User: The target is [Ribosomal protein bS18]-alanine N-acetyltransferase from Actinomycetes, and the binder is a 92-residue minibinder.
Target sequence: MIEFRELTVGDAAAAAAIEAVLFAGDNPWSEAAFRSEIAAPHTFYLGAFEAGQMLGYAGLAMLGPRDDPEFEIHTIGVDPEQQGRGLGRALMDQMMHTADLMDGPVYLEVRVDNEPAIALYKRFEFFTAGVRKNYYQASGMDAYTMTRPRKSERV
Starting binder sequence: PPEGKILKLVAVRVWPDDDVEDLRERFIRILKKYFGLSDEAARKFAEEALKLFRENRDNPSIDIVIQLLEVEDDGGGKRIEVHVSVIPRREH

Modelled complex:
Amino acid sequence: MIEFRELTVGDAAAAAAIEAVLFAGDNPWSEAAFRSEIAAPHTFYLGAFEAGQMLGYAGLAMLGPRDDPEFEIHTIGVDPEQQGRGLGRALMDQMMHTADLMDGPVYLEVRVDNEPAIALYKRFEFFTAGVRKNYYQASGMDAYTMTRPRKSERV
Amino acid sequence: PPEGKILKLVAVRVWPDDDVEDLRERFIRILKKYFGLSDEAARKFAEEALKLFRENRDNPSIDIVIQLLEVEDDGGGKRIEVHVSVIPRREH
């Protein structure tokens, strides 16, 4: 049975362990980075767990004033050994539900070569809005910026 | 995280190539409109936000977080503080 719950700073080490495998050689976030993100007052971090083991995580930030909020996906990651179980889609469902409850648009950046992630985001009504040149400082890789319109503006 | 009860919060994502004068105006507007500050106080805290922006230009972007806090003092009384902080955005 897979359980979804909000993260606390005590979960940062588990998230960093998955991150280190998933983004090996691509500047993975440290445990300290996850602690900072999870503790931030404007973020919401979610995890997927099975028998107490973290399988994946996602982070959503709320920007702007409460009466006109915007959201950004800061990260989403699924343990490589747990991929193919729909966990990425389930984590996305939770984040998009949160944004839709507040009628806020959602933004993200994604490597231009990350085709599986881009395909997932398009299923959730994101469209490519632009390019950030050399966004990934170590590799020089570009990022697509993707936008999901607020619920009240979708058909 | 800052200690105290959060009464209001606004976070703003800032990019290293954002125009400083546009950012100043945006922060002043937020501080006056959503935090209810005087023009003088709003300009003061906008400069704090710009200081954090200048200090963190090595990051791809940052979140500047502005909070209105209710804080207890040593005597058990309560006061209102404005707290401006930064959460660096990291590549992903």
């Amino acid at each position: 049975m897979i359980e979804f719950r909000e993260l606390t700073v005590g979960d940062a080490a588990a998230a960093a362990a998955i991150e280190a495998v998933l983004f090996a050689g691509d500047n993975p976030w440290s445990e300290a980075a996850f602690r900072s993100e999870i503790a931030a007052p404007h973020t919401f971090y979610l995890g997927a767990f099975e028998a107490g083991q973290m399988l994946g995580y996602a982070g959503l930030a709320m920007l702007g004033p409460r009466d006109d909020p915007e959201f950004e996906i800061h990260t989403i990651g699924v343990d490589p050994e747990q991929q193919g179980r729909g966990l990425g889609r389930a984590l996305m469902d939770q984040m998009m539900h949160t944004a839709d409850l507040m009628d806020g648009p959602v933004y993200l950046e994604v490597r231009v070569d990350n085709e599986p992630a881009i395909a997932l985001y398009k299923r959730f009504e994101f469209f490519t809005a632009g390019v950030r040149k050399n966004y990934y400082q170590a590799s020089g890789m570009d990022a697509y910026t993707m936008t999901r319109p607020r619920k009240s503006e979708r058909v | 995280p800052p200690e105290g009860k959060i009464l209001k919060l606004v976070a703003v994502r800032v990019w290293p190539d954002d125009d400083v004068e546009d950012l100043r105006e945006r922060f002043i507007r937020i501080l006056k409109k959503y935090f209810g500050l005087s023009d003088e106080a709003a300009r003061k805290f906008a400069e704090e936000a710009l200081k954090l922006f200048r200090e963190n230009r090595d990051n791809p972007s940052i979140d500047i977080v502005i909070q209105l806090l209710e804080v207890e003092d040593d005597g058990g009384g309560k006061r209102i503080e404005v707290h401006v902080s930064v959460i660096p955005r990291r590549e992903h």
Are the structures and binding outcomes here measured?

Advisor: No, both are computed, and no laboratory affinity data support them.

User: Trial 1 is R13D/E91Q. R13 sits on the binder's first strand and E91 in its C-terminal loop. What does the edit do?

Advisor: R13D/E91Q comes out far behind the start in the prediction, so the starting design stays the current lead. In the lead, R13 packs on the target's E72, forms salt bridges with the target's E72 and E109, and hydrogen-bonds to its Y135. E91 uses its backbone to bond to the target's W29 and its side chain to bond to the backbone of Q137, while packing on Y136 and Q137. The edited binder has no dependable modelled placement, so its new contacts can't be read. A likely factor is charge: D13 would put a negative side chain where the target is already acidic. The share due to E91Q is unknown.

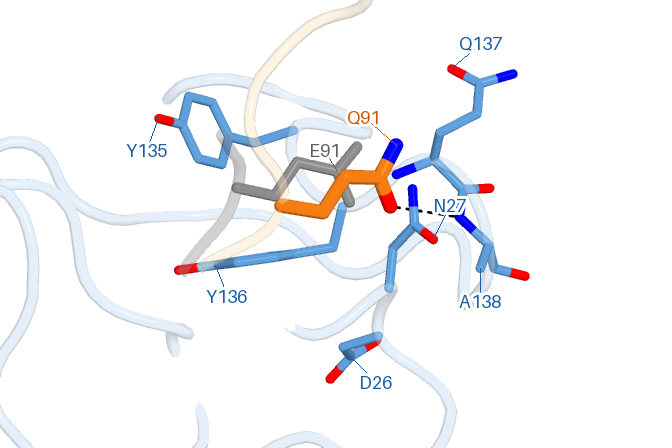
Close-up of E91Q, with the old side chain in gray, the new one in orange and target residues including W29's neighbor N27, Y135, Y136 and Q137 in blue. Dashes in these pictures mark polar contacts in a single prediction; the text counts only contacts that most of the models share.

User: Trial 2 is W15F/Y34N. W15 is in the loop after the first strand, and Y34 is on the first helix. How does that fare?

Advisor: With W15F/Y34N, the modelled interaction gets much weaker, and the lead is unchanged. W15 packs on the target's E109, R132 and Y135, whereas F15 keeps only R132. Y34 packs on the target's P65, and N34 makes only marginal contact with P65 and D67. Both replacements are smaller than the originals, so lost contact area probably contributes, though the trial can't divide the blame.

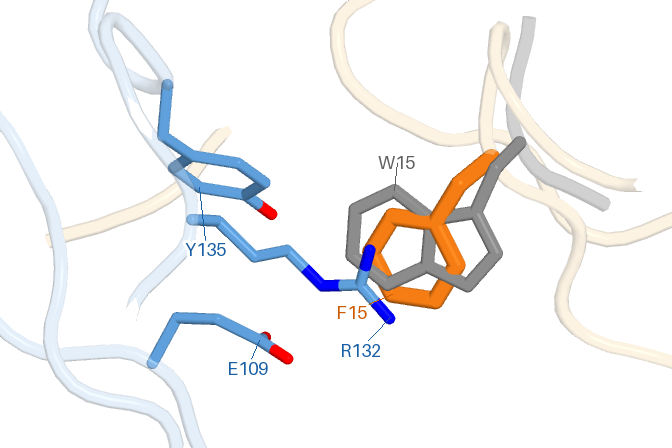
Close-up of W15F beside the target's E109, R132 and Y135.

User: Trial 3 is L9I/A11N, both on the first strand. What happens?

Advisor: L9I/A11N falls far behind in the prediction and is not carried forward. In the lead, L9 packs on the target's P41 and H42. A11 packs on H42 too, and its backbone pairs with the backbone of the target's G64. The model finds no reliable position for the edited binder, so the fate of these contacts is unclear. N11 is larger and more polar than alanine, which may suit this close-packed strand poorly, but L9I could also matter.

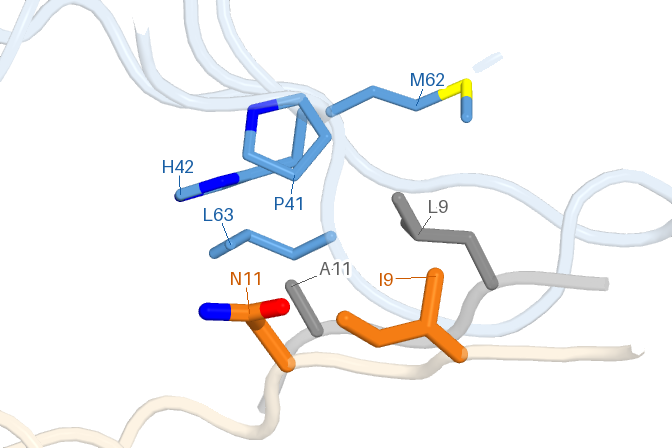
Close-up of L9I/A11N with the target's P41, H42, M62 and L63.

User: Trial 4 is Q67M/E91I. Position 67 is on the second strand, and 91 is in the C-terminal loop again. Does the prediction move?

Advisor: Q67M/E91I leaves the prediction about level, so the current lead stays. M67 packs on the target's P41 just as Q67 does. I91 trades the backbone bond to the target's W29 for one to N27, and packs on Y135 and Y136. It loses the side-chain bond to the backbone of Q137. Nearby, D58 and H92 lose backbone bonds to Q137 and Y136, and P60 loses its packing on Y135. The new nonpolar contact at I91 may offset some of those losses.

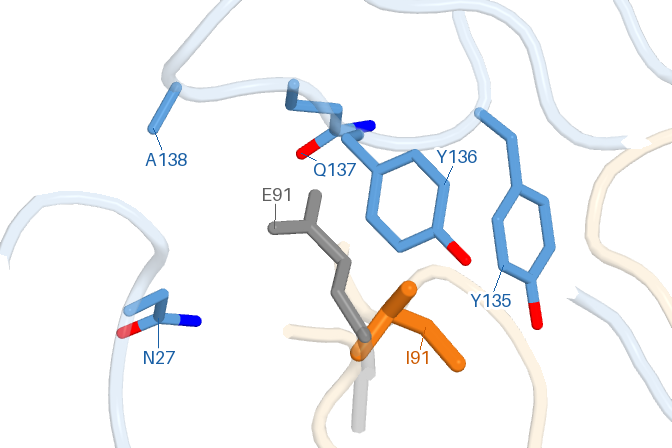
Close-up of E91I with the target's N27, Y135, Y136, Q137 and A138.

User: Trial 5 is A11M/V65Q. These residues are on the first and second strands. What is the result?

Advisor: A11M/V65Q comes out far behind, and neither edit is kept. M11 retains packing on the target's H42 and the backbone bond to G64, and even adds contact with L63. V65 packs on H42, but Q65 has no lasting contact with the target. Elsewhere, R13 loses its packing on E72 and its bond to Y135, while W15 gains packing on T145 and the binder's D17 and R26 gain salt bridges with the target's R132 and E70. Exchanging nonpolar valine for polar glutamine may hurt here, but the longer M11 is not cleared either.

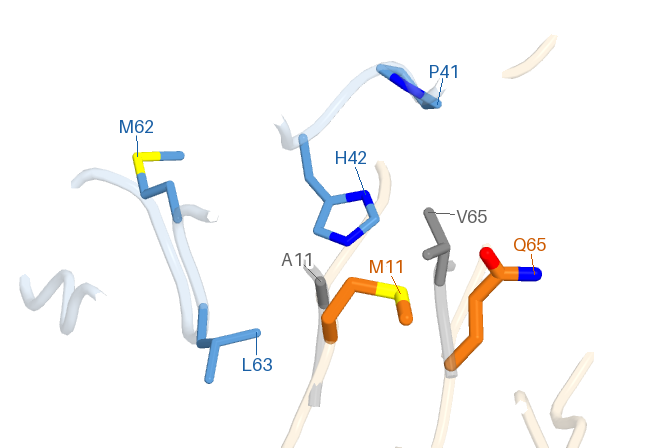
Close-up of A11M/V65Q with the target's P41, H42, M62 and L63.

User: Trial 6 is A11E/Q67F, on the same two strands. Where does it land?

Advisor: A11E/Q67F also lands far behind in the prediction, leaving the lead as it was. The lead has A11 against the target's H42, with its backbone bond to G64, and Q67 against P41. The model is unsure where the edited binder sits, so it gives no trustworthy replacement contacts. Both new side chains are bulkier, and crowding is a reasonable suspicion, but the two effects can't be separated.

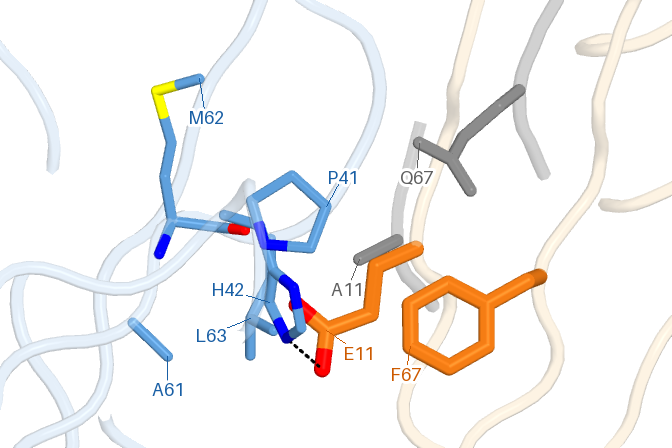
Close-up of A11E/Q67F with the target's P41, H42, A61, M62 and L63.

User: Trial 7 is P60S/R89Q. P60 is in the loop before the second strand, and R89 follows the third strand. What changes?

Advisor: P60S/R89Q makes the modelled interaction weaker, a plain loss rather than a large one, and it is set aside. P60 packs on the target's Y135, while S60 makes no lasting contact. R89 forms salt bridges with the target's E72 and E109 and also packs on and bonds to H74. Q89 keeps both H74 interactions but not the salt bridges. R13's bond to Y135, D58's backbone bond to Q137 and R90's packing on A33 also go, while D63 gains a bond to H74. Loss of R89's positive charge beside two acidic residues is a plausible cause, with P60S as a possible second one.

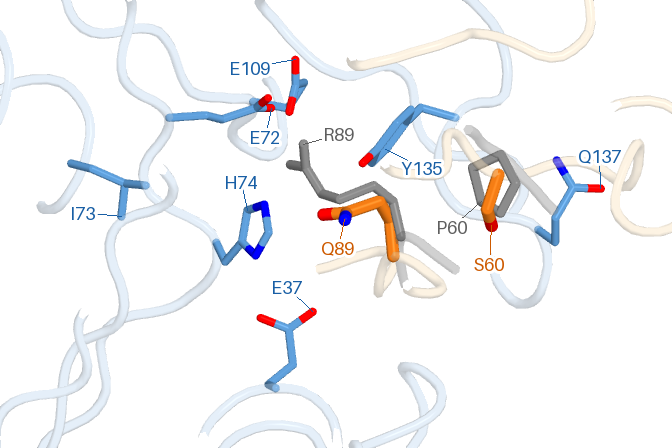
Close-up of P60S/R89Q with the target's E72, H74, E109, Y135 and Q137 among the residues drawn.

User: Trial 8 is R13Y/Y34L, on the first strand and first helix. How does it compare?

Advisor: R13Y/Y34L is far behind the current lead in the prediction, so both original residues remain. R13 has its salt bridges to the target's E72 and E109 and its bond to Y135; Y34 packs on P65. No settled placement emerges for the edited binder, which leaves its contacts unknown. Tyrosine can't supply arginine's positive charge, a likely handicap at position 13, although Y34L may share responsibility.

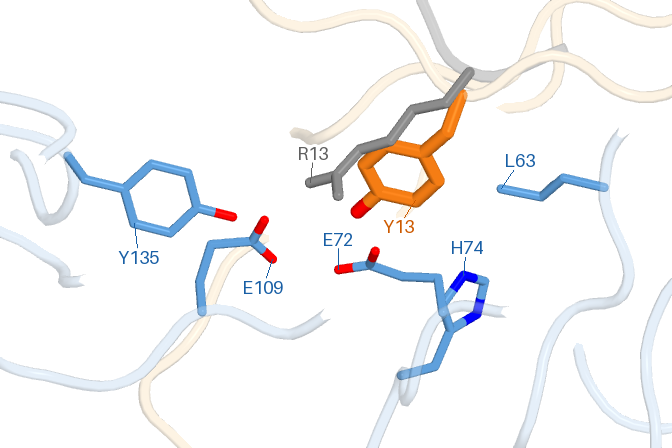
Close-up of R13Y with the target's L63, E72, H74, E109 and Y135.

User: Trial 9 is D63N/Q67V, both on the second strand. What does the prediction say?

Advisor: D63N/Q67V comes out ahead by a plain margin, and both edits are carried forward in the new current lead. D63 bonds to and packs on the target's H42, but its negative charge lies close to the target's E72. N63 keeps the H42 contacts and adds bonds to E72 and H74. V67 has only a slight touch on P41, where Q67 packed. D17 gains a salt bridge with R132, while R13's bond to Y135, R89's salt bridge with E72 and E91's backbone bond to W29 disappear. Removing the like charge near E72 may help, but Q67V's share is not isolated.

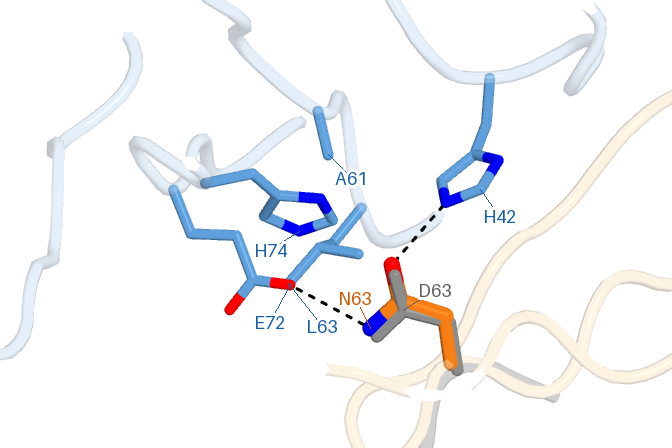
Close-up of D63N with the target's H42, A61, L63, E72 and H74.

User: Trial 10 is W15Y/H92L, made on that lead. H92 is the last residue. What follows?

Advisor: W15Y/H92L drops far behind in the prediction, and the lead stays put. W15 packs on the target's E109 and R132; Y15 bonds to E109 and still packs on R132. H92 packs on the target's E19, F23 and W29, bonds to E19 and W29, and makes a backbone bond to Y136. L92 has only faint contact with N27 and Q137. New bonds from R13 and S61 to Y135 don't rescue the result. Leucine's inability to replace histidine's polar interactions may be part of the reason, alongside the change at W15.

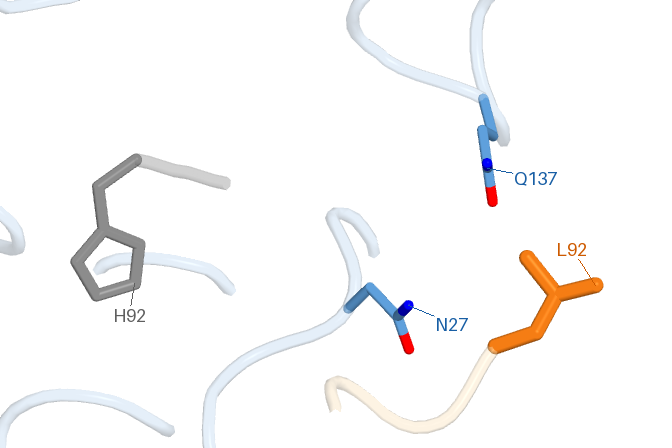
Close-up of H92L with the target's N27 and Q137, the old binder laid onto the new pose.

User: Trial 11 is S61Q/G77K. S61 is in the loop before the second strand, and G77 is on the third. Does either matter?

Advisor: S61Q/G77K makes the modelled interaction plainly stronger as a pair, and both edits join the current lead. Yet neither original residue has a lasting contact with the target. Q61 only grazes the target's Q137, and K77 makes no lasting contact at all. Elsewhere, P88 gains packing on A33 and R90 gains packing on T75. These contacts don't clearly explain the improvement, nor do they show which edit matters more.

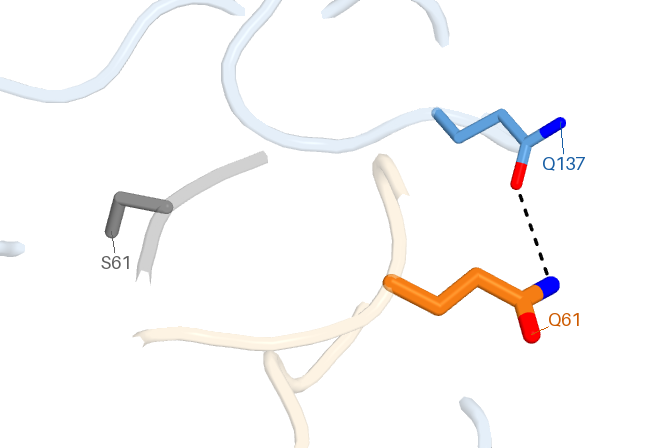
Close-up of S61Q with the target's Q137, the old binder laid onto the new pose.

User: Trial 12 is A11R/Q61L, back on the first strand and in the loop at 61. What is the outcome?

Advisor: A11R/Q61L comes out far behind, so A11 and Q61 are kept. In this lead, A11 packs on the target's H42 and L63 and keeps its backbone bond to G64, while Q61 barely reaches Q137. The prediction gives no firm placement for the edited binder. Arginine is much larger than alanine, so crowding at 11 is a plausible problem; any effect of Q61L is hidden by the pairing.

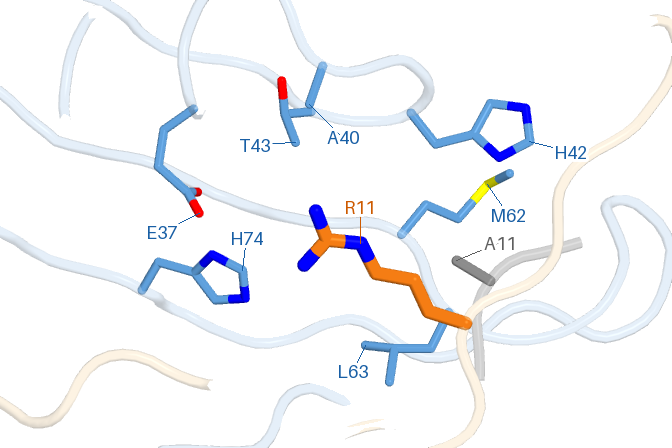
Close-up of A11R with the target's H42, M62, L63 and H74 among the residues drawn.

User: Trial 13 is N63T/E91D, on the second strand and in the C-terminal loop. How does it do?

Advisor: N63T/E91D is far behind in the prediction, and the lead is unchanged. N63 now bonds to the target's Y135, but T63 only brushes H42. E91 packs on the target's D26 and Y136 and forms a salt bridge with R111. D91 loses that bridge, instead packing on Y136 and Q137, with a backbone bond to W29 and side-chain bonds to the backbones of Q137 and A138. The whole binder shifts: W15 and P60 gain packing on Y135 and H92 a bond to T75, while I6 loses P41 and Y34 loses D67. Threonine lacks asparagine's amide group, which may explain the lost bond at 63, but the loss can't be assigned to one edit.

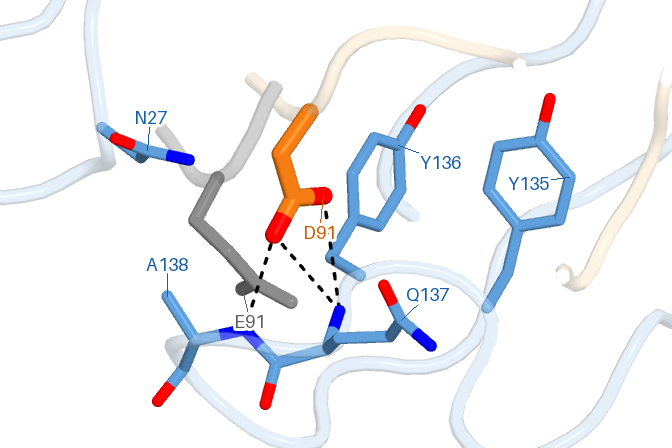
Close-up of E91D with the target's N27, Y135, Y136, Q137 and A138, the old binder laid onto the new pose.

User: Trial 14 is N63S/L69R, both on the second strand. What does it show?

Advisor: N63S/L69R leaves the modelled interaction much weaker, and neither edit is adopted. N63 bonds to the target's Y135, whereas L69 has just a light contact with P41. The edited complex isn't predicted with confidence, so no new bonds can be claimed. Serine is shorter than asparagine and may not maintain the same interaction, but the large, charged R69 is another possible cause.

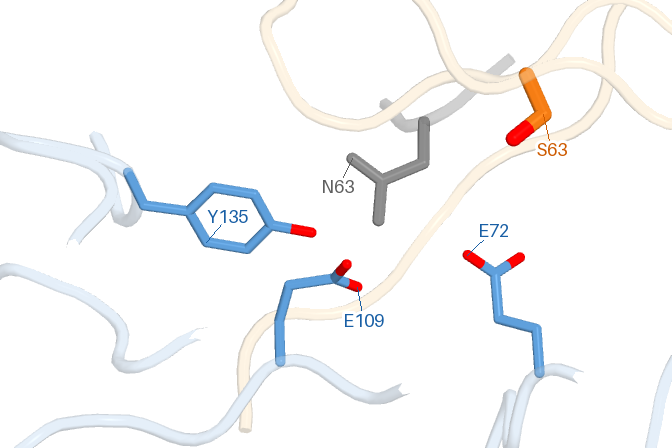
Close-up of N63S with the target's E72, E109 and Y135, the variant laid onto the earlier design's pose.

User: Trial 15 is D17E/R89A, in two separate loops. Does the lead change?

Advisor: D17E/R89A comes out far behind, so the lead does not change. E17 preserves D17's salt bridge with the target's R132. R89 packs on Y135 and its side chain bonds to that residue's backbone; A89 merely touches S36. The binder shifts, with I6 losing P41, V10 losing P65 and Y34 losing its bond to D67. P60 gains packing on Y135, Q61 a bond to W29 and N63 a bond to H42. Alanine is too short to replace arginine's reach, a likely contributor, though D17E is not ruled out.

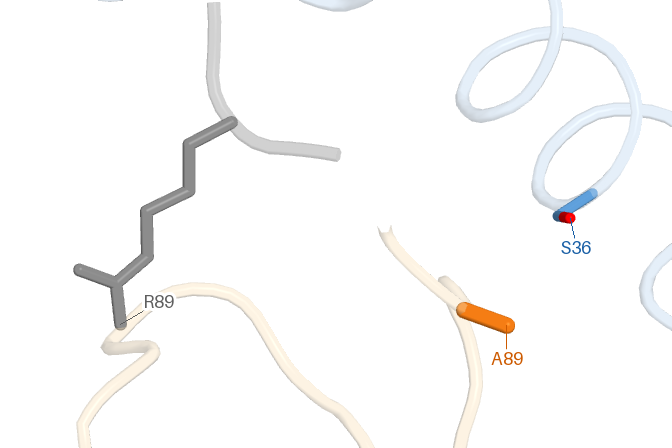
Close-up of R89A with the target's S36, the old binder laid onto the new pose.

User: Trial 16 is W15Q/P60L, again in two loops. What is predicted?

Advisor: W15Q/P60L falls plainly behind, though not by a large margin, and is not carried forward. W15 packs on the target's E109 and R132; Q15 has only a weak touch on R132. P60 and L60 both pack on Q137. Losing tryptophan's broad aromatic surface is a reasonable explanation, but similar contact at 60 doesn't prove that P60L is harmless.

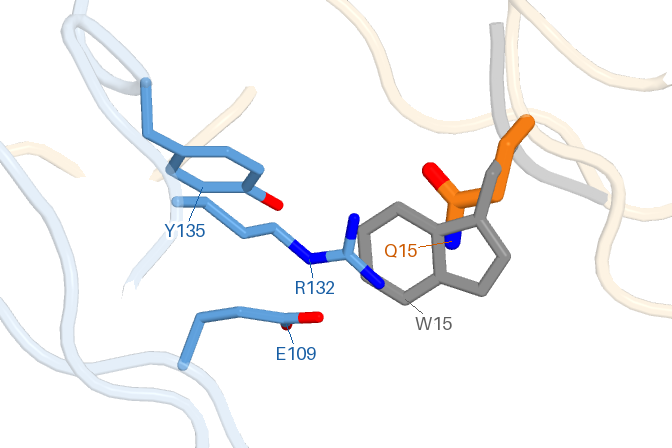
Close-up of W15Q with the target's E109, R132 and Y135.

User: Trial 17 is Q61Y/E91I. E91I appeared earlier with a different partner. How does this pair fare?

Advisor: Q61Y/E91I is far behind the current lead in the prediction, so Q61 and E91 stay. Y61 gains packing on the target's Y135 and Q137 and side-chain bonds to both backbones. I91 packs on Y135 and Y136 and has a backbone bond to W29, but E91's salt bridge with R111 is gone. As the binder shifts, A11 loses H42, Y34 loses its bond to D67, and N63 trades its bond to Y135 for one to E72. R13 gains packing on L63 and W15 on Y135. Losing the charge pair with R111 may matter: that bridge was absent from the lead when E91I came out level. Q61Y remains a possible cause too.

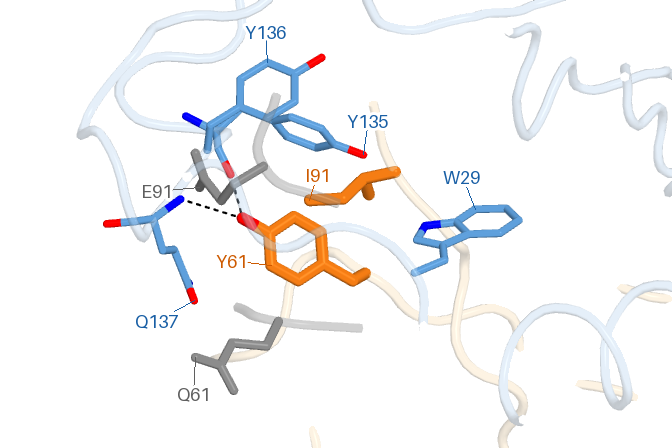
Close-up of Q61Y/E91I with the target's W29, Y135, Y136 and Q137, the old binder laid onto the new pose.

User: Trial 18 is R90S/H92T, at the C-terminal end. What happens there?

Advisor: R90S/H92T comes out about level, and the current lead is retained. R90 packs on the target's E19, F23, W29 and T75, with a salt bridge to E19 and a bond to T75. S90 barely meets W29 and Y136. H92 has only slight contacts with F23, R111 and N114, but T92 packs on F23 and bonds to T75. W15 also gains packing on Y135. The new contacts at T92 may partly compensate for what R90 gives up.

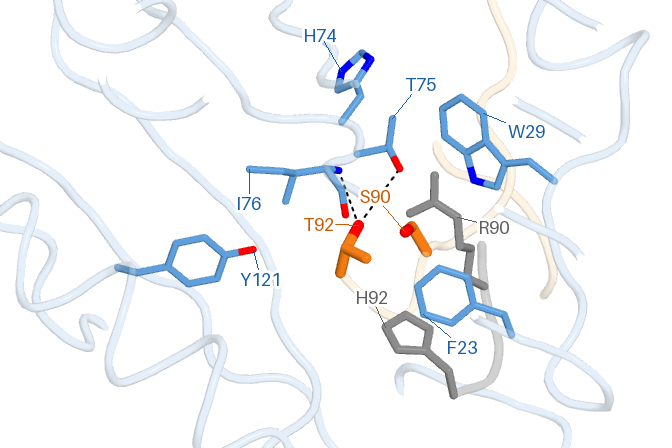
Close-up of R90S/H92T with the target's F23, W29, H74 and T75 among the residues drawn, the old binder laid onto the new pose.

User: Which design leads overall, and what does it carry?

Advisor: The overall best combines D63N/Q67V/S61Q/G77K. Its predicted binding is far stronger than the start's, and its modelled interface is confident.
Final binder sequence: PPEGKILKLVAVRVWPDDDVEDLRERFIRILKKYFGLSDEAARKFAEEALKLFRENRDNPQINIVIVLLEVEDDGGKKRIEVHVSVIPRREH

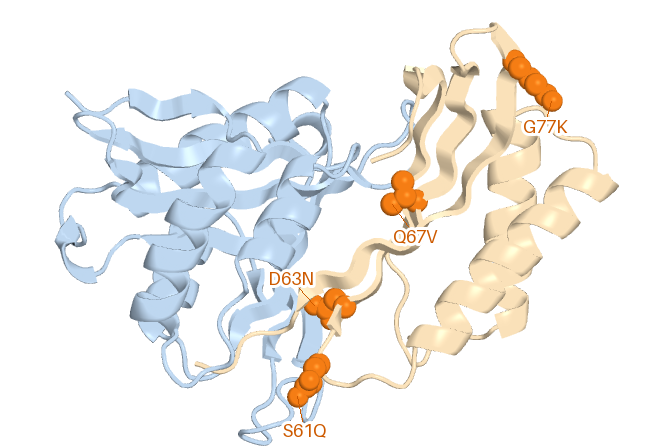
The whole final complex, with the target in pale blue, the binder in pale orange and the side chains that differ from the start as orange spheres.

User: What does this target want from a binder, as far as the predictions go?

Advisor: They favor a compact first strand with a positive residue at its end. A11 lies against the target's H42 and L63, and all four larger replacements fall far behind, so a small side chain looks safest, though each had a partner edit. R13 suits the target's acidic E72 and E109; aspartate and tyrosine both fare badly there. R89 also looks worth keeping, whether it meets those acids or, in the final model, the backbone of Y135.

Next to that strand, the predictions favor W15 on E109 and R132. Phenylalanine, tyrosine and glutamine all come out behind, again in pairs. Y34 packs on P65 and D67, and both its replacements appear in losing pairs.

On the second strand, asparagine at 63 is favored over aspartate, threonine or serine: it is neutral near E72 and can hydrogen-bond. V65 offers a nonpolar contact with H42. Position 67 accepts valine or methionine in pairs that do well or hold level, while phenylalanine appears in a losing one.

At the C-terminal end, E91 is best kept where it can pair with R111. R90 makes many contacts, yet R90S/H92T holds level, so contact count alone does not prove need. The main things to avoid are bulk at 11, negative charge at 13 or 63, and a smaller side chain at 15. Because every trial joins two edits, these are preferences to test singly, not settled rules.